# Fitting a two-helix minibinder to FlgE

FlgE is the protein that builds the hook of the bacterial flagellum. The site considered here is a largely helical surface formed by segments near both ends of its chain, and the binder is a 65-residue pair of helices joined by a loop.

Target sequence: MSITSALFTGVSGLVNNGEAMNVIGNNIANVNTVGFKSARTLFSDMLSANMGNNSQIGRGVQIQKIDNVFGQSSFETTESSSDVAIQGSSFFALEGGLYSRAGAFRLNAAGDLVNPDGYKILDSSGAAINLGAGSTITKIDSTGTITYVNSSNATLSDKQLGVAIISDTGSLDKVGGTLFKYSGATAPTVIAANGTSEKIYSNALELSNVDLASQFVKMIVTQRAYSANSKTITTTDEMTQEVLNLKR

Starting binder: DELEELIEMAEKILERMNKMKEIIEEKLKNPKGNDKEILKRMKEDLEKMQEEHKKVLEVLKRMRQ

This is the structural model for those sequences.
């Protein structure tokens, strides 16, 4: 192995460890983010040369796949009637083909139900929910049916939150914050929660599923791999200096 | 050349470490429950990695000559 090849191998190893650290850092940043779902790195070979002896030699940079972990987290009780959490495996559906487990919803000035980013929340038929300007949400039941008082002091229950059951969660791509976009062939169907296996809790928010102790363990493993790759580089340098000294 | 590419890769790694340190320090401002001790240990581990990485950068830059 040439000196340049040894250095490239060592630095490429450090790049892989840096990618893992970036994922861990993003999880830590979102440990307190409502509805956040953690990510993890998976290793895969991008380019392999077959040698015809049933072995593969990987060449070049290893591509890490970032995999989302959709485990359900615990709920925090809140005083807002428009805060919701899903007990189950479904997602809230938002405009633009976006999905999220974060249920911190509010009404904007036009009466649209929106998330903190301003995306409109969809009903059980896939249409954006609008309660009318000046409305106040009073409760949301286990099927997502919204009871509200409009600007004329009428109490209505004619709007219902939509959920999407996504059986192919591998087709969900994180697009920022707590938002996912579905990349599969057929868009998920938006339906009503059934109140049993997919149940809506009001006055509650699902917490992040990030466990800091878990992230620390992954960081320790990554640090140990980092030190090994770092030592490869420093050892190569020591060997190079030893050769140069012998030529003196 | 190849050595300049390696230096550039290593510089990007340092930027990622600095960003992660900022994230950990931000979370240390208002930690919940037992998070403070875990975050402190994370910061110490990261600082050790940063120190090791600076040595790597020094080696690569010295070899550029």
């Amino acid at each position: 192995m040439s000196i340049t090849s040894a250095l490239f191998t060592g630095v490429s190893g450090l790049v892989n460890n840096g990618e893992a650290m970036n994922v861990i850092g993003n999880n830590i940043a979102n440990v307190n983010t409502v509805g956040f779902k953690s990510a993890r790195t998976l290793f895969s070979d991008m380019l392999s040369a077959n040698m015809g002896n049933n072995s593969q030699i990987g060449r070049g940079v290893q591509i890490q796949k970032i995999d989302n972990v959709f485990g359900q987290s615990s709920f925090e009780t809140t005083e807002s009637s428009s805060d919701v959490a899903i007990q189950g495996s479904s997602f809230f559906a938002l405009e633009g083909g976006l999905y999220s487990r974060a249920g911190a919803f509010r009404l904007n000035a036009a009466g649209d139900l929106v998330n903190p980013d301003g995306y409109k929340i969809l009903d059980s038929s896939g249409a954006a929910i609008n309660l009318g300007a000046g409305s106040t949400i009073t409760k949301i039941d286990s099927t997502g049916t919204i009871t509200y008082v409009n600007s004329s002091n009428a109490t209505l229950s004619d709007k219902q939150l939509g959920v999407a059951i996504i059986s192919d969660t591998g087709s969900l791509d994180k697009v920022g914050g707590t938002l996912f976009k579905y990349s599969g062939a057929t868009a998920p169907t938006v339906i009503a929660a059934n109140g049993t296996s997919e149940k809506i809790y009001s006055n509650a928010l699902e917490l992040s599923n990030v466990d800091l102790a878990s992230q620390f363990v992954k960081m320790i493993v990554t640090q140990r791999a980092y030190s090994a790759n770092s030592k490869t580089i420093t050892t190569t340098d020591e060997m190079t200096q030893e050769v140069l000294n012998l030529k003196r | 050349d190849e050595l300049e590419e390696l230096i550039e890769m290593a510089e990007k790694i340092l930027e990622r470490m600095n960003k992660m340190k900022e994230i950990i320090e931000e979370k240390l401002k208002n930690p919940k429950g037992n998070d403070k001790e875990i975050l402190k240990r994370m910061k110490e581990d990261l600082e050790k990695m940063q120190e090791e990485h600076k040595k790597v950068l020094e080696v690569l830059k010295r070899m550029r000559q």

All structures, and all gains, losses and ties, are computed rather than measured. Each mutant carries several binder edits and is compared with the template, the best design so far.

## The middle of the interface and its flanks

The first mutant combines I23A, M49Y and R62H. In the template, binder Ile23 touches target Ile28 and Ala29, Met49 lies against target Met21, Gln223 and Tyr226, and Arg62 forms a salt bridge with target Asp237. The mutant is predicted to bind more weakly. Ala23 loses Ile28, Tyr49 loses Met21 and His62 has no steady partner, so any of the three could be responsible.

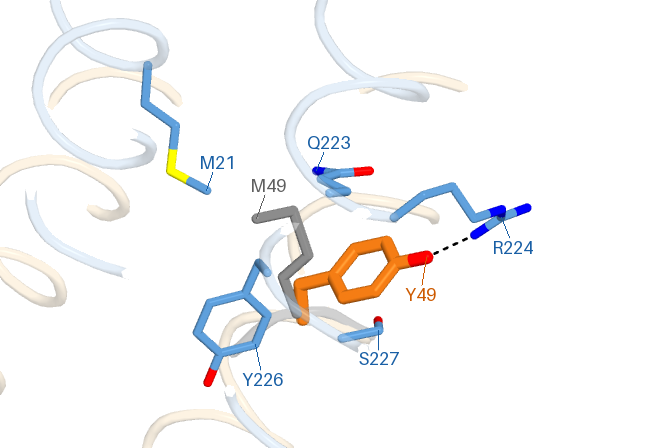
M49Y near target Met21, Gln223 and Tyr226, with the old side chain gray, the new one orange and target residues blue. Here and below, any dashes link polar atoms that lie close in one sampled model; the description keeps to bonds found in a majority of the models.

Next come I13T, M20F and M63A. Binder Ile13 contacts target Leu14 and Val15, Met20 sits among target Met21, Ile24, Gly25 and Met219, and Met63 meets target Leu7 and Asp237. Predicted binding is about the same. Thr13 only grazes the surface and Ala63 loses contact, while Phe20 also reaches target Ile28, perhaps compensating.

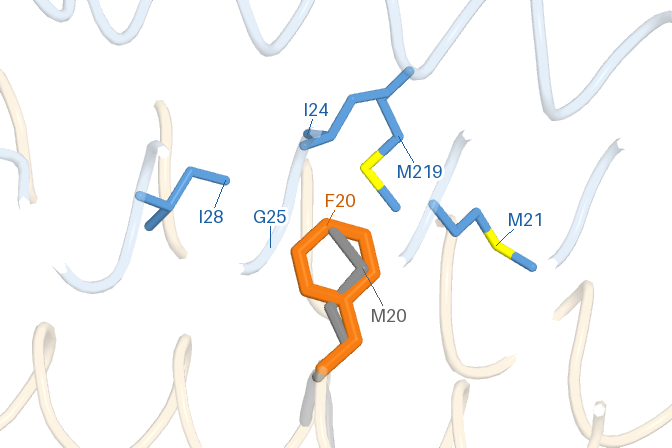
M20F among target Met21, Ile24, Ile28 and Met219.

R41Q, M42A and M49L alter the second helix, where binder Arg41 rests on target Phe216, Met42 spans target Ile28, Leu212, Gln215, Phe216 and Met219, and Met49 reaches target Met21. The predicted effect is strongly negative. Leu49 keeps the old contacts, but Gln41 leaves Phe216 and Ala42 retains only Met219. Emptying the hydrophobic pocket around position 42 is the likeliest cost.

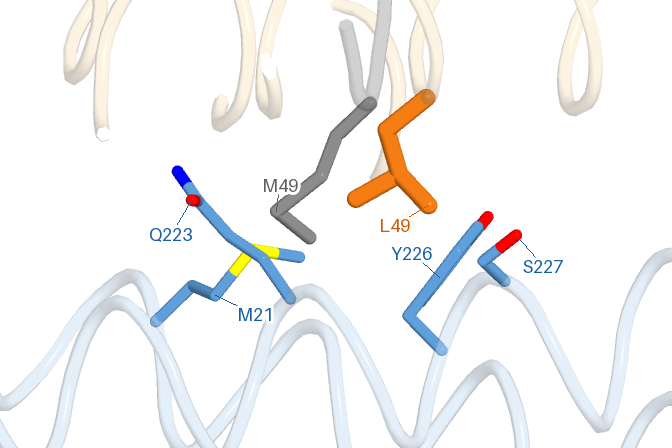
M49L beside target Met21, Gln223, Tyr226 and Ser227.

E2Q, M20Q and R41Y replace binder Glu2, which brushes target Thr4, Met20, in the patch around target Ile24, and Arg41, on target Phe216. This mutant is a poorer predicted binder. Gln2 stays peripheral and Tyr41 keeps Phe216, while Gln20 loses Ile24 and Met219. An amide may suit this nonpolar patch badly, though its effect is not isolated.

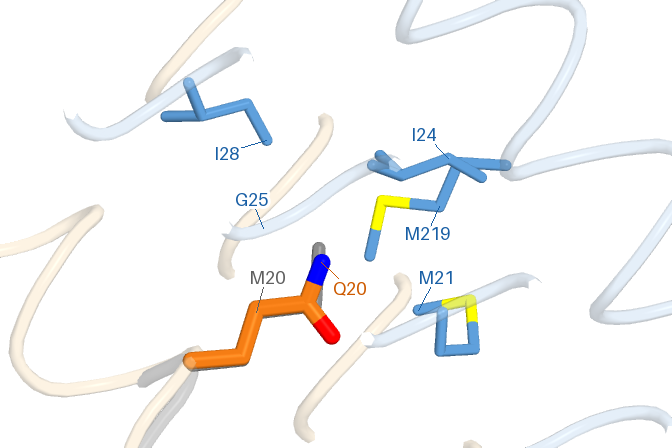
M20Q near target Met21, Ile24, Gly25 and Met219.

I13V, H53K and V59N change binder Ile13, next to target Leu14 and Val15, His53, which lies against and hydrogen-bonds to target Tyr226, and Val59, by target Asp237. The combination is computed to be highly unfavorable. Val13 trades Val15 for Tyr226, and Asn59 stays by Asp237. Lys53 still touches Tyr226 but bonds to target Ser230 instead, suggesting that the histidine's pairing with the tyrosine matters.

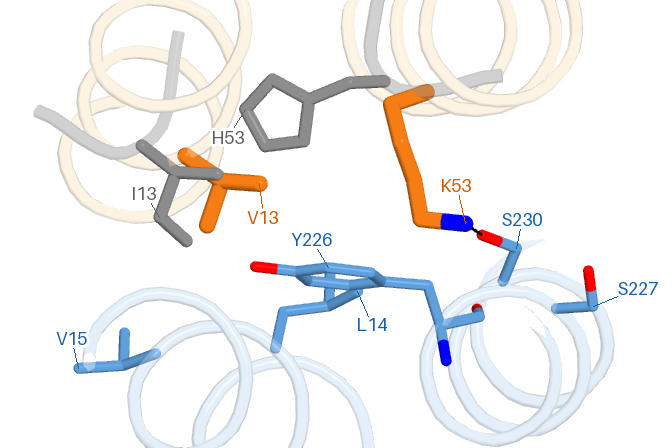
H53K and I13V around target Leu14, Val15, Tyr226 and Ser230.

## The open end of the helix pair

L6V, R62I and M63F fall near the binder's termini. Leu6 covers target Leu7, Phe8 and Val11, Arg62 pairs with target Asp237, and Met63 touches Leu7 and Asp237. A weaker binder is expected. Although Phe63 adds target Ile3 and Thr240, the shorter Val6 misses Leu7 and Ile62 has no stable contact. The lost packing and charge pair probably outweigh the ring's extra reach.

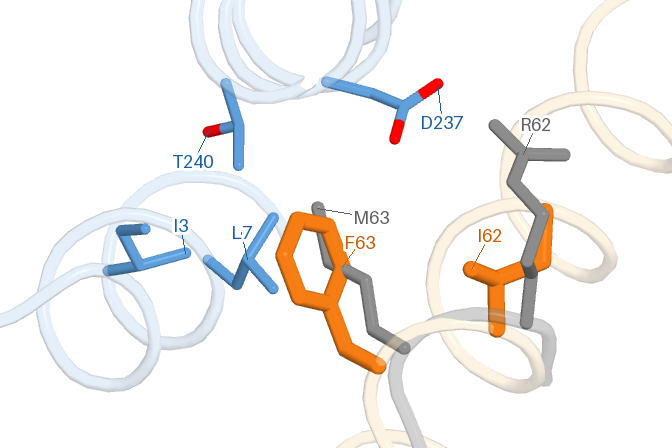
M63F and R62I near target Ile3, Leu7, Asp237 and Thr240.

I13T is then paired with R62Q, replacing the binder residues that meet target Leu14 and Val15 and form the Asp237 salt bridge. The predicted effect is negative. Thr13 again makes only faint contact, and Gln62 finds no lasting partner. Since I13T appeared earlier in a neutral mutant, the missing positive charge is the stronger suspect.

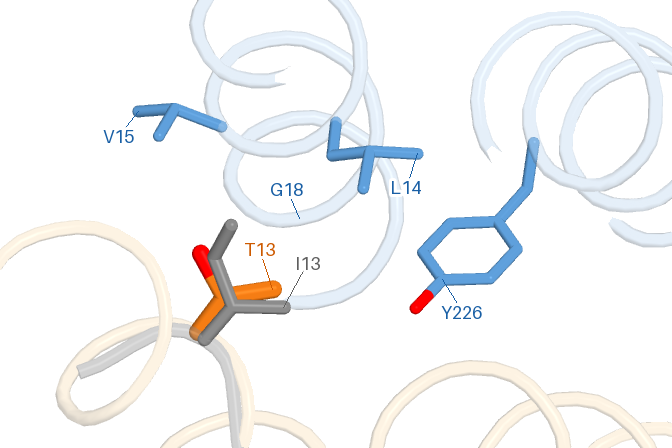
I13T facing target Leu14, Val15 and Gly18.

## Around target Ile28 and Phe216

E2H, M20S and D45Y involve binder Glu2, skimming target Thr4, Met20, against target Met21, Ile24 and Met219, and Asp45, in slight contact with target Met219, Ile220 and Gln223. Predicted binding is essentially unchanged. His2 remains marginal, and Ser20 swaps its packing for a hydrogen bond to the Met21 backbone. Tyr45 settles against Asp45's neighbors and target Phe216, which may offset that loss.

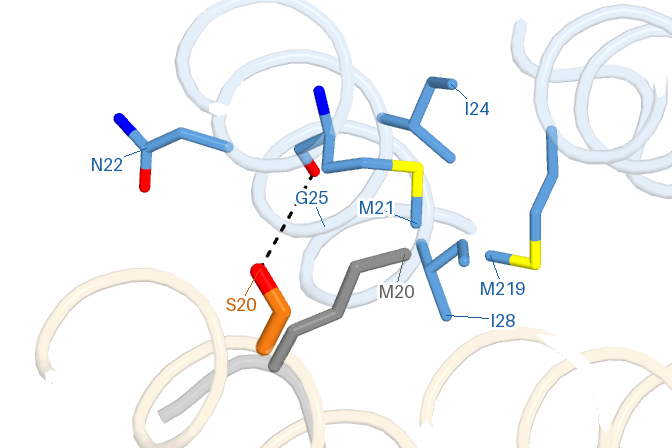
M20S near target Met21, Ile24 and Gly25.

M20L, K27Y and H53M follow. Binder Met20 adjoins target Met21, Lys27 touches target Ile28, Ala29 and Val31 and bonds to the Ala29 backbone, and His53 bonds to target Tyr226. This mutant is predicted to bind far more weakly. Leu20 touches only target Gly25 and Ile28, Tyr27 keeps the backbone bond, and first-helix contacts with target Leu7, Val11 and Leu14 are lost. Met53 still meets Tyr226 but without the histidine's hydrogen bond, a loss shared with Lys53 and a plausible cause.

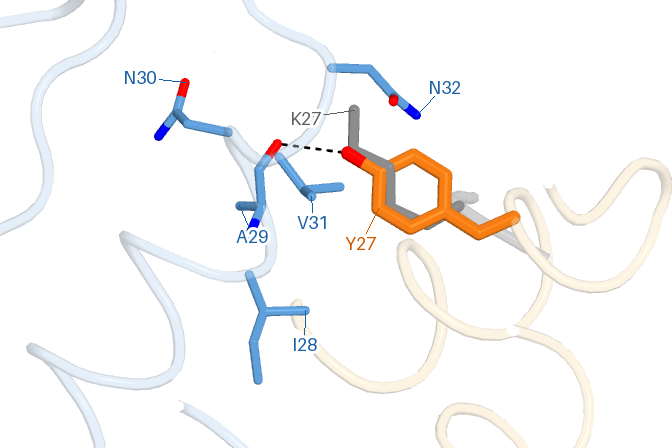
K27Y beside target Ile28, Ala29 and Val31.

M20L appears again with K27Q and E52K. Binder Met20 reaches target Met21 and Met219, Lys27 bonds to target Ala29, and Glu52 bonds to target Ser227. The computed effect is neutral. Leu20 keeps only Met21, Gln27 keeps only target Ile28, and Lys52 preserves the Ser227 bond despite the reversed charge. Leucine at 20 therefore seems unlikely to explain the previous drop by itself.

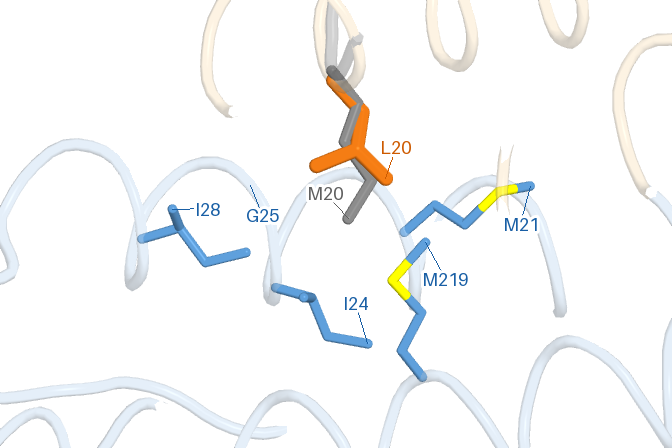
M20L among target Met21, Ile24, Gly25 and Met219.

L6Y, R41E and M42F replace binder Leu6, over target Leu7, Phe8 and Val11, Arg41, on target Phe216, and Met42, in the pocket beside target Leu212. The set is computed to be unfavorable. Tyr6 loses Leu7, Glu41 retains Phe216, and Phe42 exchanges Leu212 for target Ile24. Rigid rings may fit these places less well than aliphatic chains, although the charge reversal could also contribute.

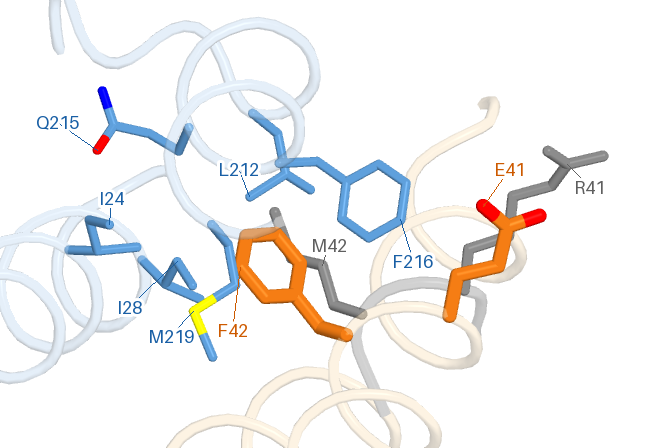
M42F and R41E near target Ile24, Leu212, Phe216 and Met219.

I13V and K27Q are now combined, at binder positions that touch target Leu14 and Val15 and target Ile28, Ala29 and Val31, respectively. The mutant is predicted to bind more tightly, and both edits enter the template. Val13 rests on Val15, Gln27 keeps Ile28, Ala29 and the backbone bond, and binder Arg16 gains target Gly18. The contacts do not clearly explain the gain. Valine's presence here does shift suspicion for the earlier I13V mutant toward H53K or V59N.

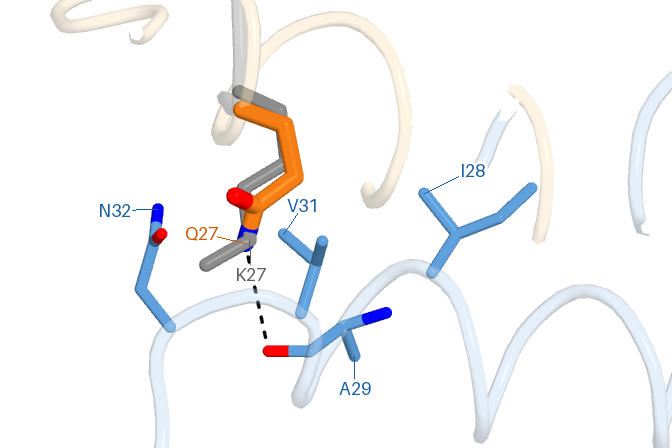
K27Q beside target Ile28, Ala29, Val31 and Asn32.

## Along both helices

M9V, M17S and M63Y change binder Met9, on target Val11 and Val15, Met17, on target Tyr226, and Met63, by target Leu7 and Asp237. The result is a poorer predicted binder. Tyr63 adds target Ile3 and a hydrogen bond to Asp237, but Val9 loses Val11 and Ser17 has no steady contact. The shorter side chains probably leave hydrophobic surface uncovered.

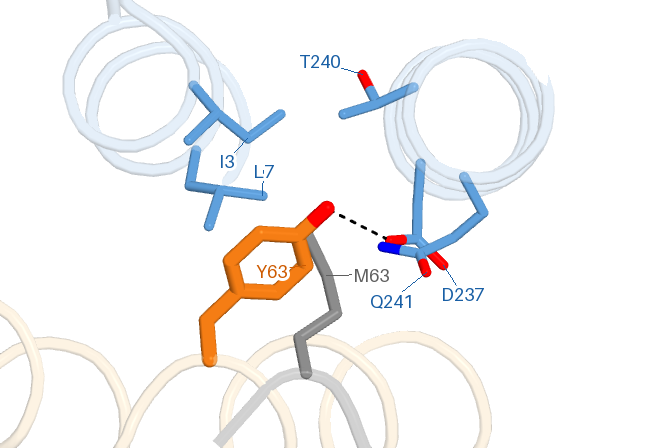
M63Y near target Ile3, Leu7 and Asp237.

D45F and R62F put rings in place of binder Asp45, now against target Met219 and Gln223, and Arg62, paired with target Asp237. Binding is predicted to weaken. Phe45 adds target Phe216 and Ile220, whereas Phe62 merely grazes target Gln241. Every mutant lacking Arg62 is a weaker predicted binder, which points to the salt bridge.

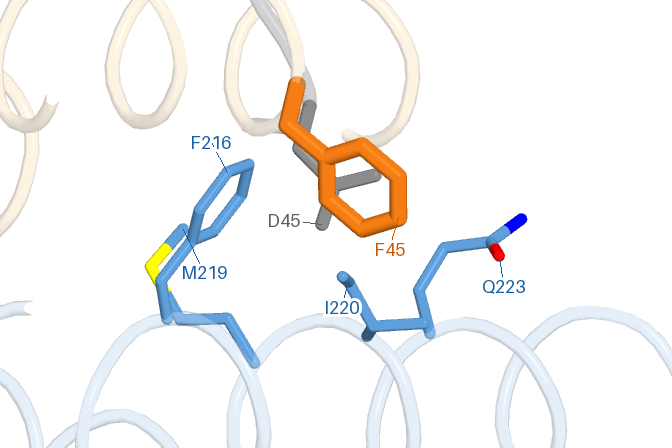
D45F against target Phe216, Met219, Ile220 and Gln223.

D45I, E52R and V59I run along the second helix. Binder Asp45 meets target Met219 and Gln223, Glu52 touches target Tyr226 and Ser230 and bonds to Ser227, and Val59 meets target Asp237. This mutant is expected to be a stronger binder, and all three edits carry forward. Ile45 adds target Phe216, Arg52 bonds to Ser230, and Ile59 adds target Thr234. Replacing a carboxylate with a hydrocarbon beside nonpolar residues plausibly helps, but no edit can be credited alone.

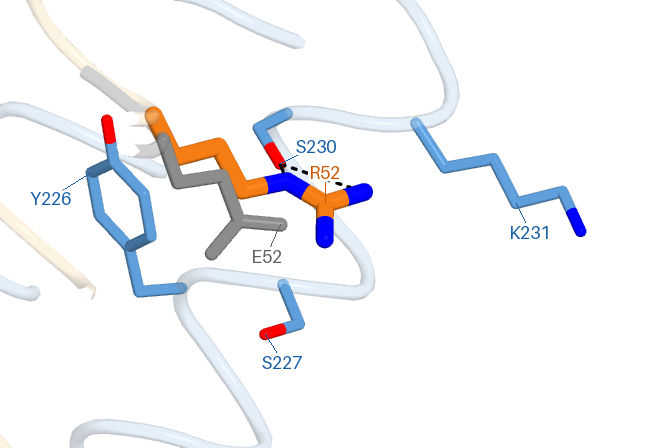
E52R beside target Tyr226, Ser227 and Ser230.

E2R and V13F replace binder Glu2, on target Thr4, and Val13, which in this template touches target Leu14 and Val15. The predicted effect is negative. Arg2 only brushes target Phe8. Phe13 reaches target Asn17, Gly18, Met21 and Tyr226, but binder Met17 loses Tyr226 and Arg52 loses its Ser230 bond. The ring may be crowding out its neighbors.

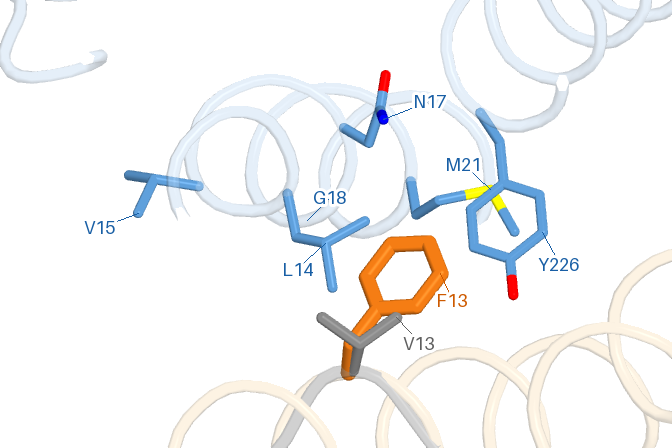
V13F among target Leu14, Gly18, Met21 and Tyr226.

E2D, L3M and R16S alter the first helix. Binder Glu2 touches target Thr4, Leu3 skims target Leu7, and Arg16 contacts target Gly18 and Asn22 and forms a salt bridge with Glu19. The edits are computed to be favorable and join the template. Asp2 and the binder's Glu5 gain target Phe8, Met3 rests on Leu7, and Ser16 gives up the salt bridge but hydrogen-bonds to Asn22. Together they may seat the helix more closely.

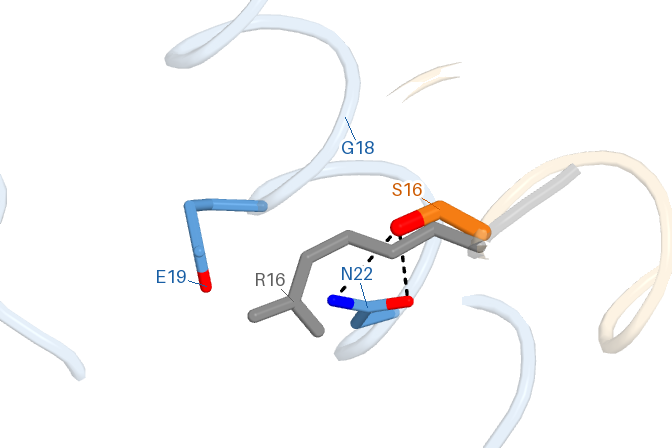
R16S near target Gly18, Glu19 and Asn22.

## What the target wants

The best design carries E2D, L3M, I13V, R16S, K27Q, D45I, E52R and V59I. It is a far better predicted binder than the start, with a confidently modelled interface.

Final binder: DDMEELIEMAEKVLESMNKMKEIIEEQLKNPKGNDKEILKRMKEILEKMQERHKKVLEILKRMRQ

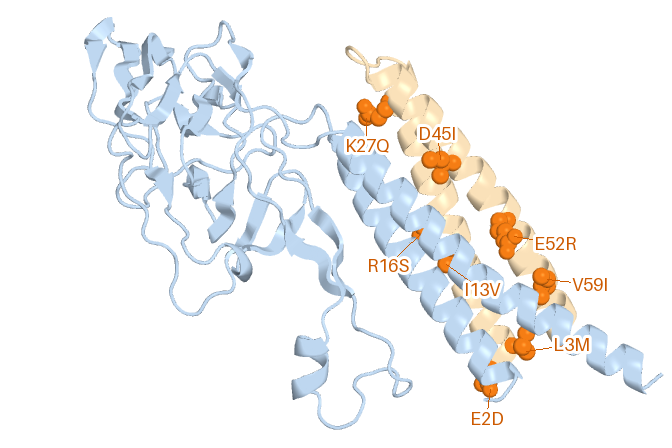
The final complex, with the target pale blue, the binder pale orange and the changed side chains as orange spheres.

The predictions favor a long hydrophobic face with specific polar anchors, though grouped edits leave individual roles uncertain. On the binder, they favor Leu6 and Met9 over target Leu7, Phe8 and Val11, Met17 and Met49 by target Met21 and Tyr226, and flexible Met42 between target Ile28, Leu212, Phe216 and Met219. The apparent anchors are His53, bonded to target Tyr226, and Arg62, paired with target Asp237.

The better predicted binders also have a compact nonpolar residue at 13, small polar residues at 16, glutamine at 27, isoleucine at 45 and 59, and arginine at 52. Position 20 accepts several side chains in neutral mutants. The predictions argue against shrinking position 42, removing either anchor, or placing aromatic rings at 6, 13 or 42 simply to add bulk.